Nanobody design against a bacterial HNH endonuclease

This site on a bacterial HNH endonuclease posed a mixed chemical problem. One helix presented a tryptophan among arginines, while a nearby loop offered mostly small side chains, glutamines and backbone. A binder had to cover the nonpolar surface without leaving buried polar groups unpaired.

Target sequence: MEAALQRRVWRRADGRCEYCHLPQAGSQAAFEIDHIVARHHHGRTVPGNLALSCAVCNGYKGPNLTGRDPRSGKITPLFHPRRHKWSYHFRYEGGTRIGRTVIGRTTVGVLRINHP

Starting nanobody (VHH): QVQLVESGGGVVQPGRSLRLSCAASGSISSFFHIGWYRQAPGKQRELVASIFTKFDITNYADSVKGRFTISRDNSKNTMYLQMNSLKPEDTAVYYCYAQRKPSGSRGRSLVINYWGQGTQVTVSS

Backbone model:
Amino acid sequence: MEAALQRRVWRRADGRCEYCHLPQAGSQAAFEIDHIVARHHHGRTVPGNLALSCAVCNGYKGPNLTGRDPRSGKITPLFHPRRHKWSYHFRYEGGTRIGRTVIGRTTVGVLRINHP
Amino acid sequence: QVQLVESGGGVVQPGRSLRLSCAASGSISSFFHIGWYRQAPGKQRELVASIFTKFDITNYADSVKGRFTISRDNSKNTMYLQMNSLKPEDTAVYYCYAQRKPSGSRGRSLVINYWGQGTQVTVSS
């Protein structure tokens, strides 16, 4: 019954994790549709609250919406795939994702985006 | 045991076309993700085009959009890459690939990746 919503999420994600941009192709695990605001935090199952996520980002994010900026120590929102622009908060340095902003740095740390 | 066999590579002049084929020894409808990667000398392997089979969603690298078309024929267990308006920067080894989930899997499940041997495409004047 959710097929149309699943199709919409997969199509807009363009084959990539919407947190770290890792492609599904060649990955060791199938990506999943993540609730950005978790359901037990009353997050709705609607296009505005859904993102395609790799296993690593999904696992480390869990129900979290914030984290601690490693530079300032302040509590900071995580990157929101529906509200934020990826290129504003992140850049590539080779294959490494670099946080460009307080949100970007916090997200890289909490989601362990560059871990081996 | 699943094997993927590419064909259709070669040497062509810029502006010309090639069609790559990838024949599978098993049903391609059983894979959730199929497509093509390429790797140029000294470069990282990059996605060219793919199909998510459940929803028939195609994806293309920005560098090939409008020029390349991925397709499949389930009855022949074959996928195709039509490459039009070829440029020197398209020179690479092209690999077909497929991914399958184990039966009964959930989101954390490992996938099985299959790769072809690669076929060389050279675009030079």

Residues are numbered sequentially along each chain, without an antibody scheme. All structures and outcomes here came from a predictive model, and real binding may differ. Each mutant was made from, and compared with, the best design so far, called the reference.

1. K101->Y in CDR3 was predicted to destabilize the complex greatly. The lysine had rested against target A30, and the mutant could not be placed reliably. A rigid ring may have fitted poorly where a flexible chain had lain.

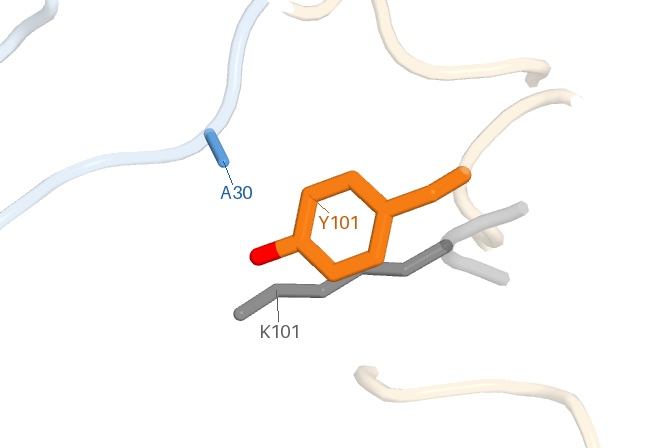
K101->Y beside target A30, with the old side chain gray, the new one orange and target residues blue. Here and below, any dashes link polar atoms that lie close in one sampled model; a bond that most other predictions lack is treated as absent in the text.

2. With F55->I in CDR2 and R106->I in CDR3, the mutant came out far behind in the prediction. F55 had covered A3, Q6 and R7 on the target helix, whereas R106 had no lasting contact. No dependable pose emerged; loss of the ring was the likelier cause, though the changes were not separated.

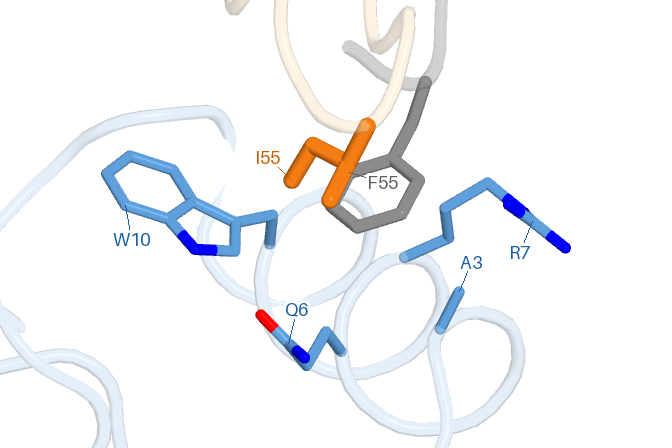
F55->I with target A3, Q6, R7 and W10.

3. The CDR3 mutant V111->Y was expected to be a much weaker binder. Valine had lain along target Q28, A29 and A30, pairing its backbone with that of Q28. The mutant's placement was uncertain, perhaps because tyrosine was too bulky for such a close approach.

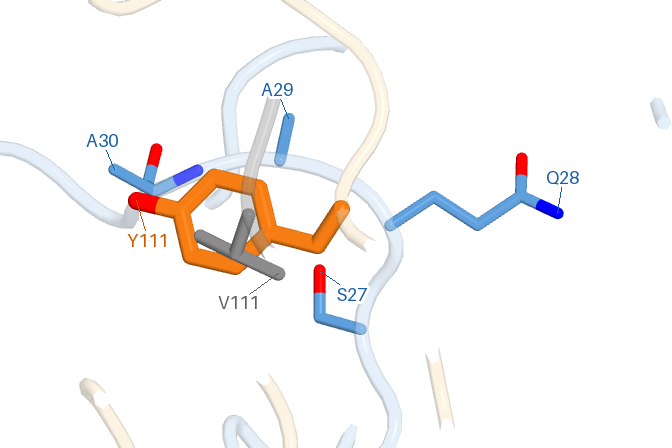
V111->Y with target S27, Q28, A29 and A30.

4. Combining I57->V in CDR2 with N113->I in CDR3 was predicted to destabilize the complex severely. I57 had touched target R7, W10 and R11, and N113 had hydrogen-bonded to the backbone of target S27. Either the shorter side chain or the missing amide could explain why no convincing pose was found.

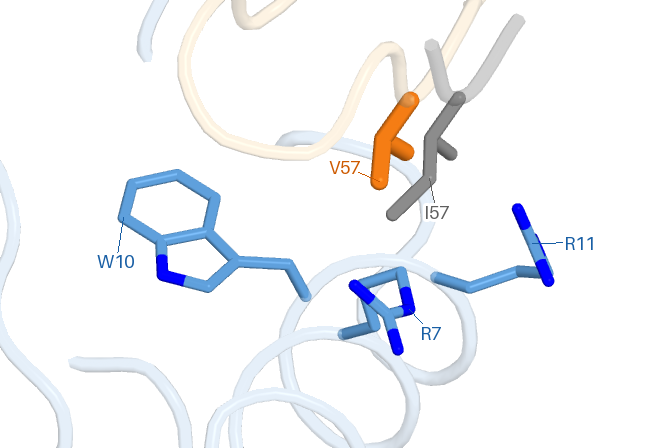
I57->V with target R7, W10 and R11.

5. R108->E with S109->D, both in CDR3, came out far behind in the prediction, leaving the starting design as the reference. The R108 backbone had hydrogen-bonded to target E32, and S109 had grazed target Q28 to A30. The mutant had no settled pose, possibly because E32 repelled the new carboxylates.

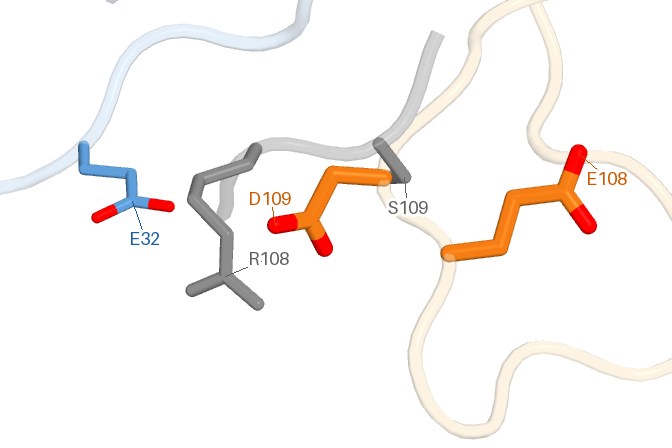
R108->E and S109->D laid onto the earlier design's pose, with target E32.

6. The mutant carrying R108->Y and V111->L in CDR3 was expected to be a stronger binder and became the reference. Y108 lay against target F31, E32, C54, A55 and N58, hydrogen-bonding to N58, while L111 kept valine's contacts. Binder K54 gained a hydrogen bond to target Q6 and binder K101 a salt bridge to E32, although binder N113 lost its bond to target S27. The broad new footprint pointed to tyrosine, but neither change was tried alone.

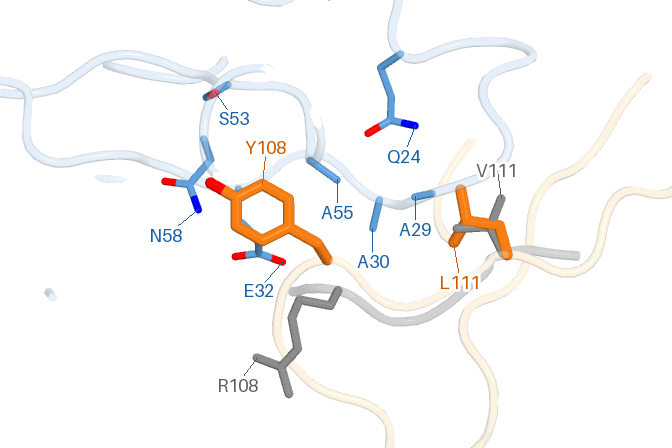
R108->Y and V111->L with target Q24, A29, A30, E32, S53, A55 and N58.

7. T58->P in CDR2 and S109->T in CDR3 were together predicted to stabilize the complex, and both were carried forward. Position 58 had no persistent target contact before or after, and T109 retained serine's backbone pairing with target A30. Elsewhere, binder H33 reached target W10 and binder K65 formed a salt bridge with target D14. Proline and branched threonine restrict backbone motion, so they may have helped indirectly by steadying the loops.

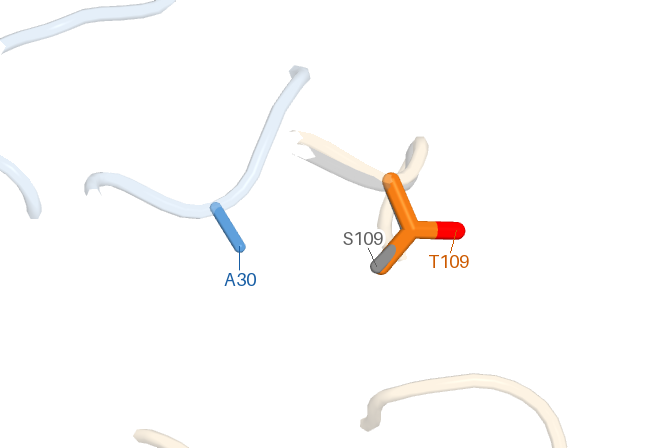
S109->T with target A30.

8. F52->H in CDR2 was expected to give a much weaker binder. Histidine still met target W10, but the bonds from binder K54 to target Q6 and binder K101 to target E32 disappeared, as did binder Y108's contact with target F31. A polar ring was probably a poorer partner for the tryptophan.

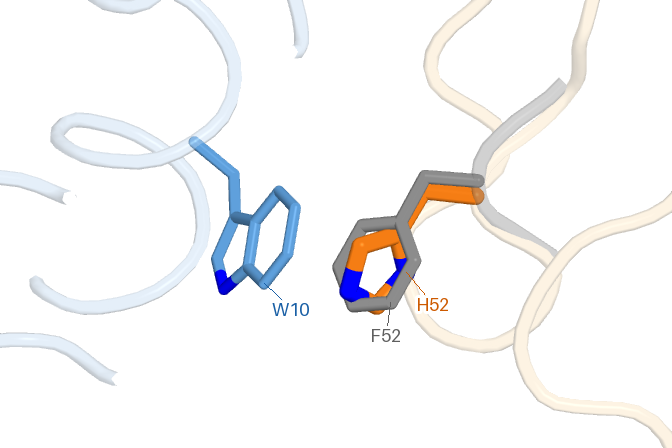
F52->H with target W10.

9. The CDR2 pair I57->M and N59->L came out behind in the prediction. Methionine kept target W10 and R11 and added D14; leucine still touched D14 but could not replace asparagine's hydrogen bond to the target G15 backbone. Among other shifts, binder framework residue Y37 lost its bond to the target A25 backbone. The lost hydrogen bonds may have outweighed the new contacts.

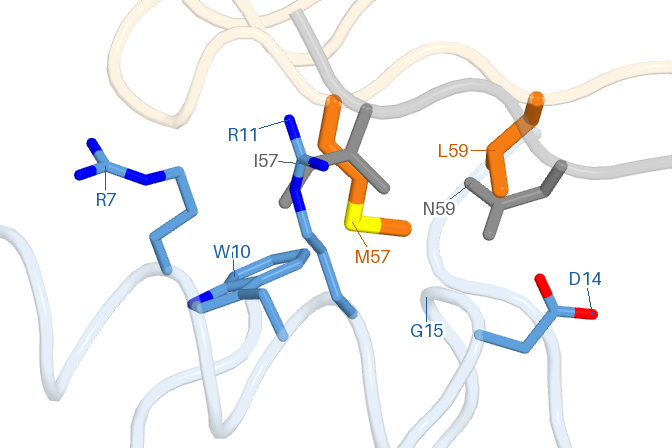
I57->M and N59->L with target R7, W10, R11, D14 and G15.

10. F52->A in CDR2 with Y108->F in CDR3 was predicted to destabilize the complex greatly. Both positions kept their target partners, so the contacts alone did not explain this. Alanine presumably covered much less of target W10, although a cost from losing the tyrosine hydroxyl could not be excluded.

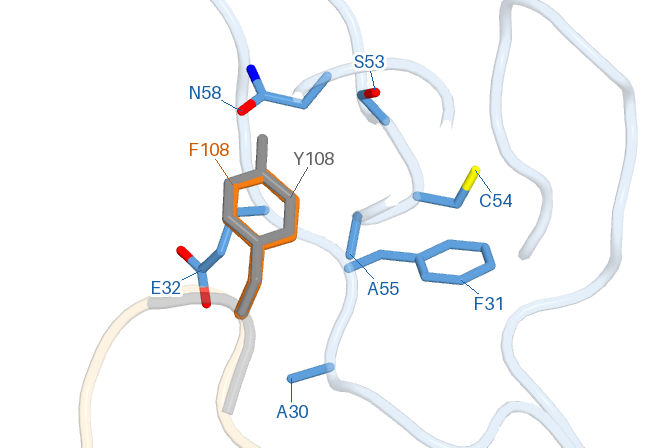
Y108->F with target A30, F31, E32, S53, C54, A55 and N58.

11. L110->M in CDR3 left the prediction essentially unchanged and was not kept. Leucine had only brushed target Q28 and A29, whereas methionine settled against Q28. Any benefit may have been offset as binder H33 left target W10 and binder K65 lost its salt bridge.

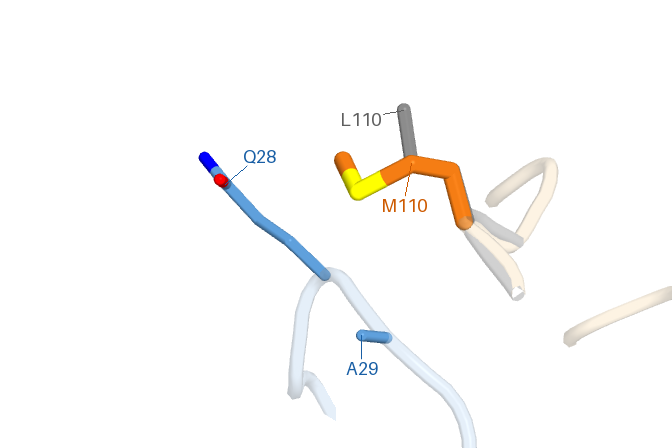
L110->M with target Q28 and A29.

12. A weaker binder was expected from F55->V in CDR2 with T109->V in CDR3. V55 touched target W10 in place of A3, Q6 and R7, while V109 preserved the backbone pairing with target A30. Binder H33 shifted, and binder Y37 lost its hydrogen bond. Reduced coverage of the helix was a plausible cause, though this pair could not establish it.

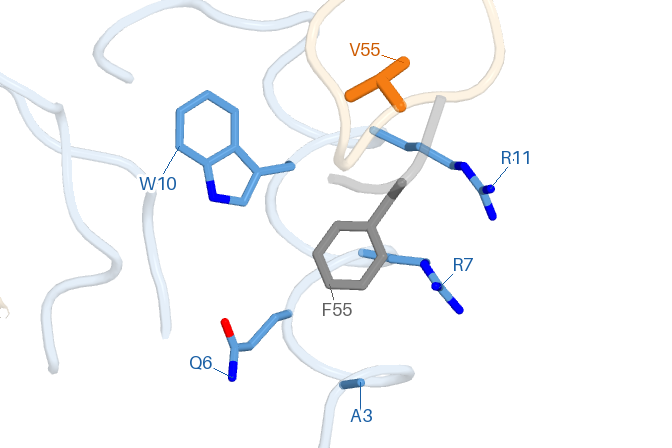
F55->V with target A3, Q6, R7, W10 and R11.

13. The mutant with F52->M in CDR2 and Y108->L in CDR3 came out behind in the prediction. Methionine stayed on target W10, but leucine reached only target A29, abandoning the patch that tyrosine had covered. Binder K65 and K101 also lost their salt bridges. This suggested that a ring mattered at 108, with methionine's share unresolved.

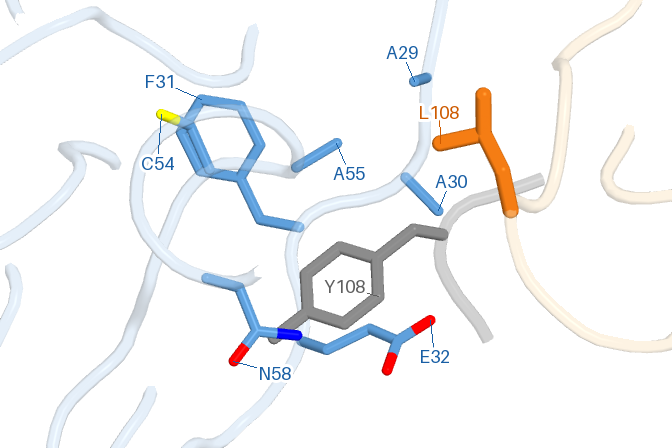
Y108->L with target A29, A30, F31, E32, C54, A55 and N58.

14. Y97->W, at the base of CDR3, came out about level in the prediction, and the reference stood. Tyrosine had contacted target A25 and G26 and hydrogen-bonded to the G26 backbone; tryptophan kept only A25. An aromatic ring against that alanine appeared to suffice.

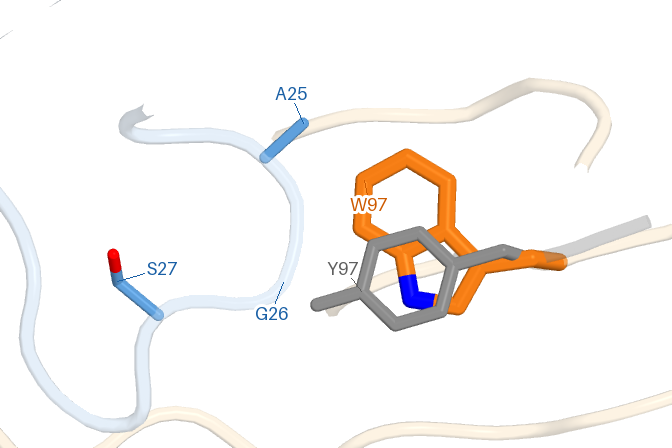
Y97->W with target A25, G26 and S27.

15. F32->Y in CDR1 with F52->L in CDR2 was expected to bind about as well as the reference, and neither change was retained. Y32 kept target W10, Q24 and A30 and added a hydrogen bond to the target F31 backbone, while L52 remained on W10. Leucine may have been an adequate nonpolar substitute, or the new bond may have masked a loss.

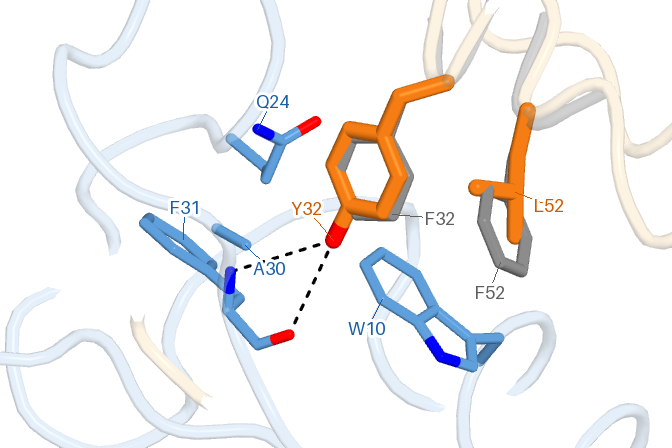
F32->Y and F52->L with target W10, Q24, A30 and F31.

16. F55->V alone was predicted to destabilize the complex. This smaller CDR2 side chain touched target R7 and W10 but no longer A3 or Q6, and binder Y37 again lost its bond to target A25. The change was thus enough to produce a setback like that of mutant 12, probably because valine could not span the helix surface.

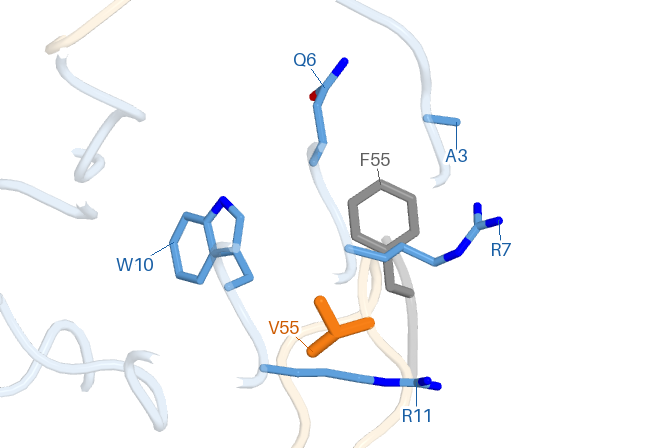
F55->V with target A3, Q6, R7, W10 and R11.

17. H33->L in CDR1 came out ahead in the prediction and was kept. Histidine had touched target W10 and Q24; leucine sat against Q24 and A25. A nonpolar side chain may have suited the alanine's methyl group and been easier to bury, outweighing the loss of binder K65's salt bridge with target D14.

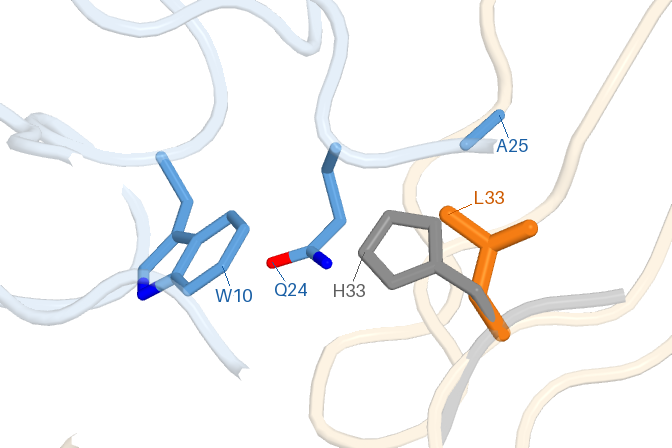
H33->L with target W10, Q24 and A25.

Mutant 17 was the best design overall, carrying H33->L, T58->P, R108->Y, S109->T and V111->L. It was expected to be a much stronger binder than the starting nanobody, although its interface was modelled with only moderate confidence.

Final sequence: QVQLVESGGGVVQPGRSLRLSCAASGSISSFFLIGWYRQAPGKQRELVASIFTKFDIPNYADSVKGRFTISRDNSKNTMYLQMNSLKPEDTAVYYCYAQRKPSGSRGYTLLINYWGQGTQVTVSS

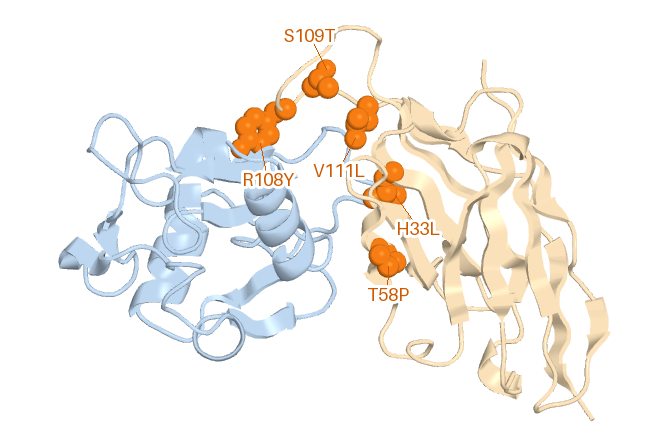
The final complex, with the target pale blue, the binder pale orange and side chains that differ from the start as orange spheres.

Around target W10 and its helix, the predictions favored substantial nonpolar side chains, supplied by binder F32, F52, F55 and I57. They also favored leucine at binder 33 against target Q24 and A25, and designs with tyrosine at binder 108 across target F31, E32, C54, A55 and N58. Along the target loop, binder T109 and L111 paired with the backbone while carrying modest side chains, and binder Y37, Y97 and Q99 supplied further hydrogen bonds, though tryptophan was tolerated at 97. Binder K54, N59 and K101 provided polar partners for target Q6, D14 and E32, respectively.

The predictions argued against histidine at binder 52, valine at 55, and tyrosine at 101 or 111. With less certainty, because the changes came in pairs, they also disfavored alanine at 52, replacing I57 or N59, leucine at 108, and acidic residues at 108 and 109 near target E32.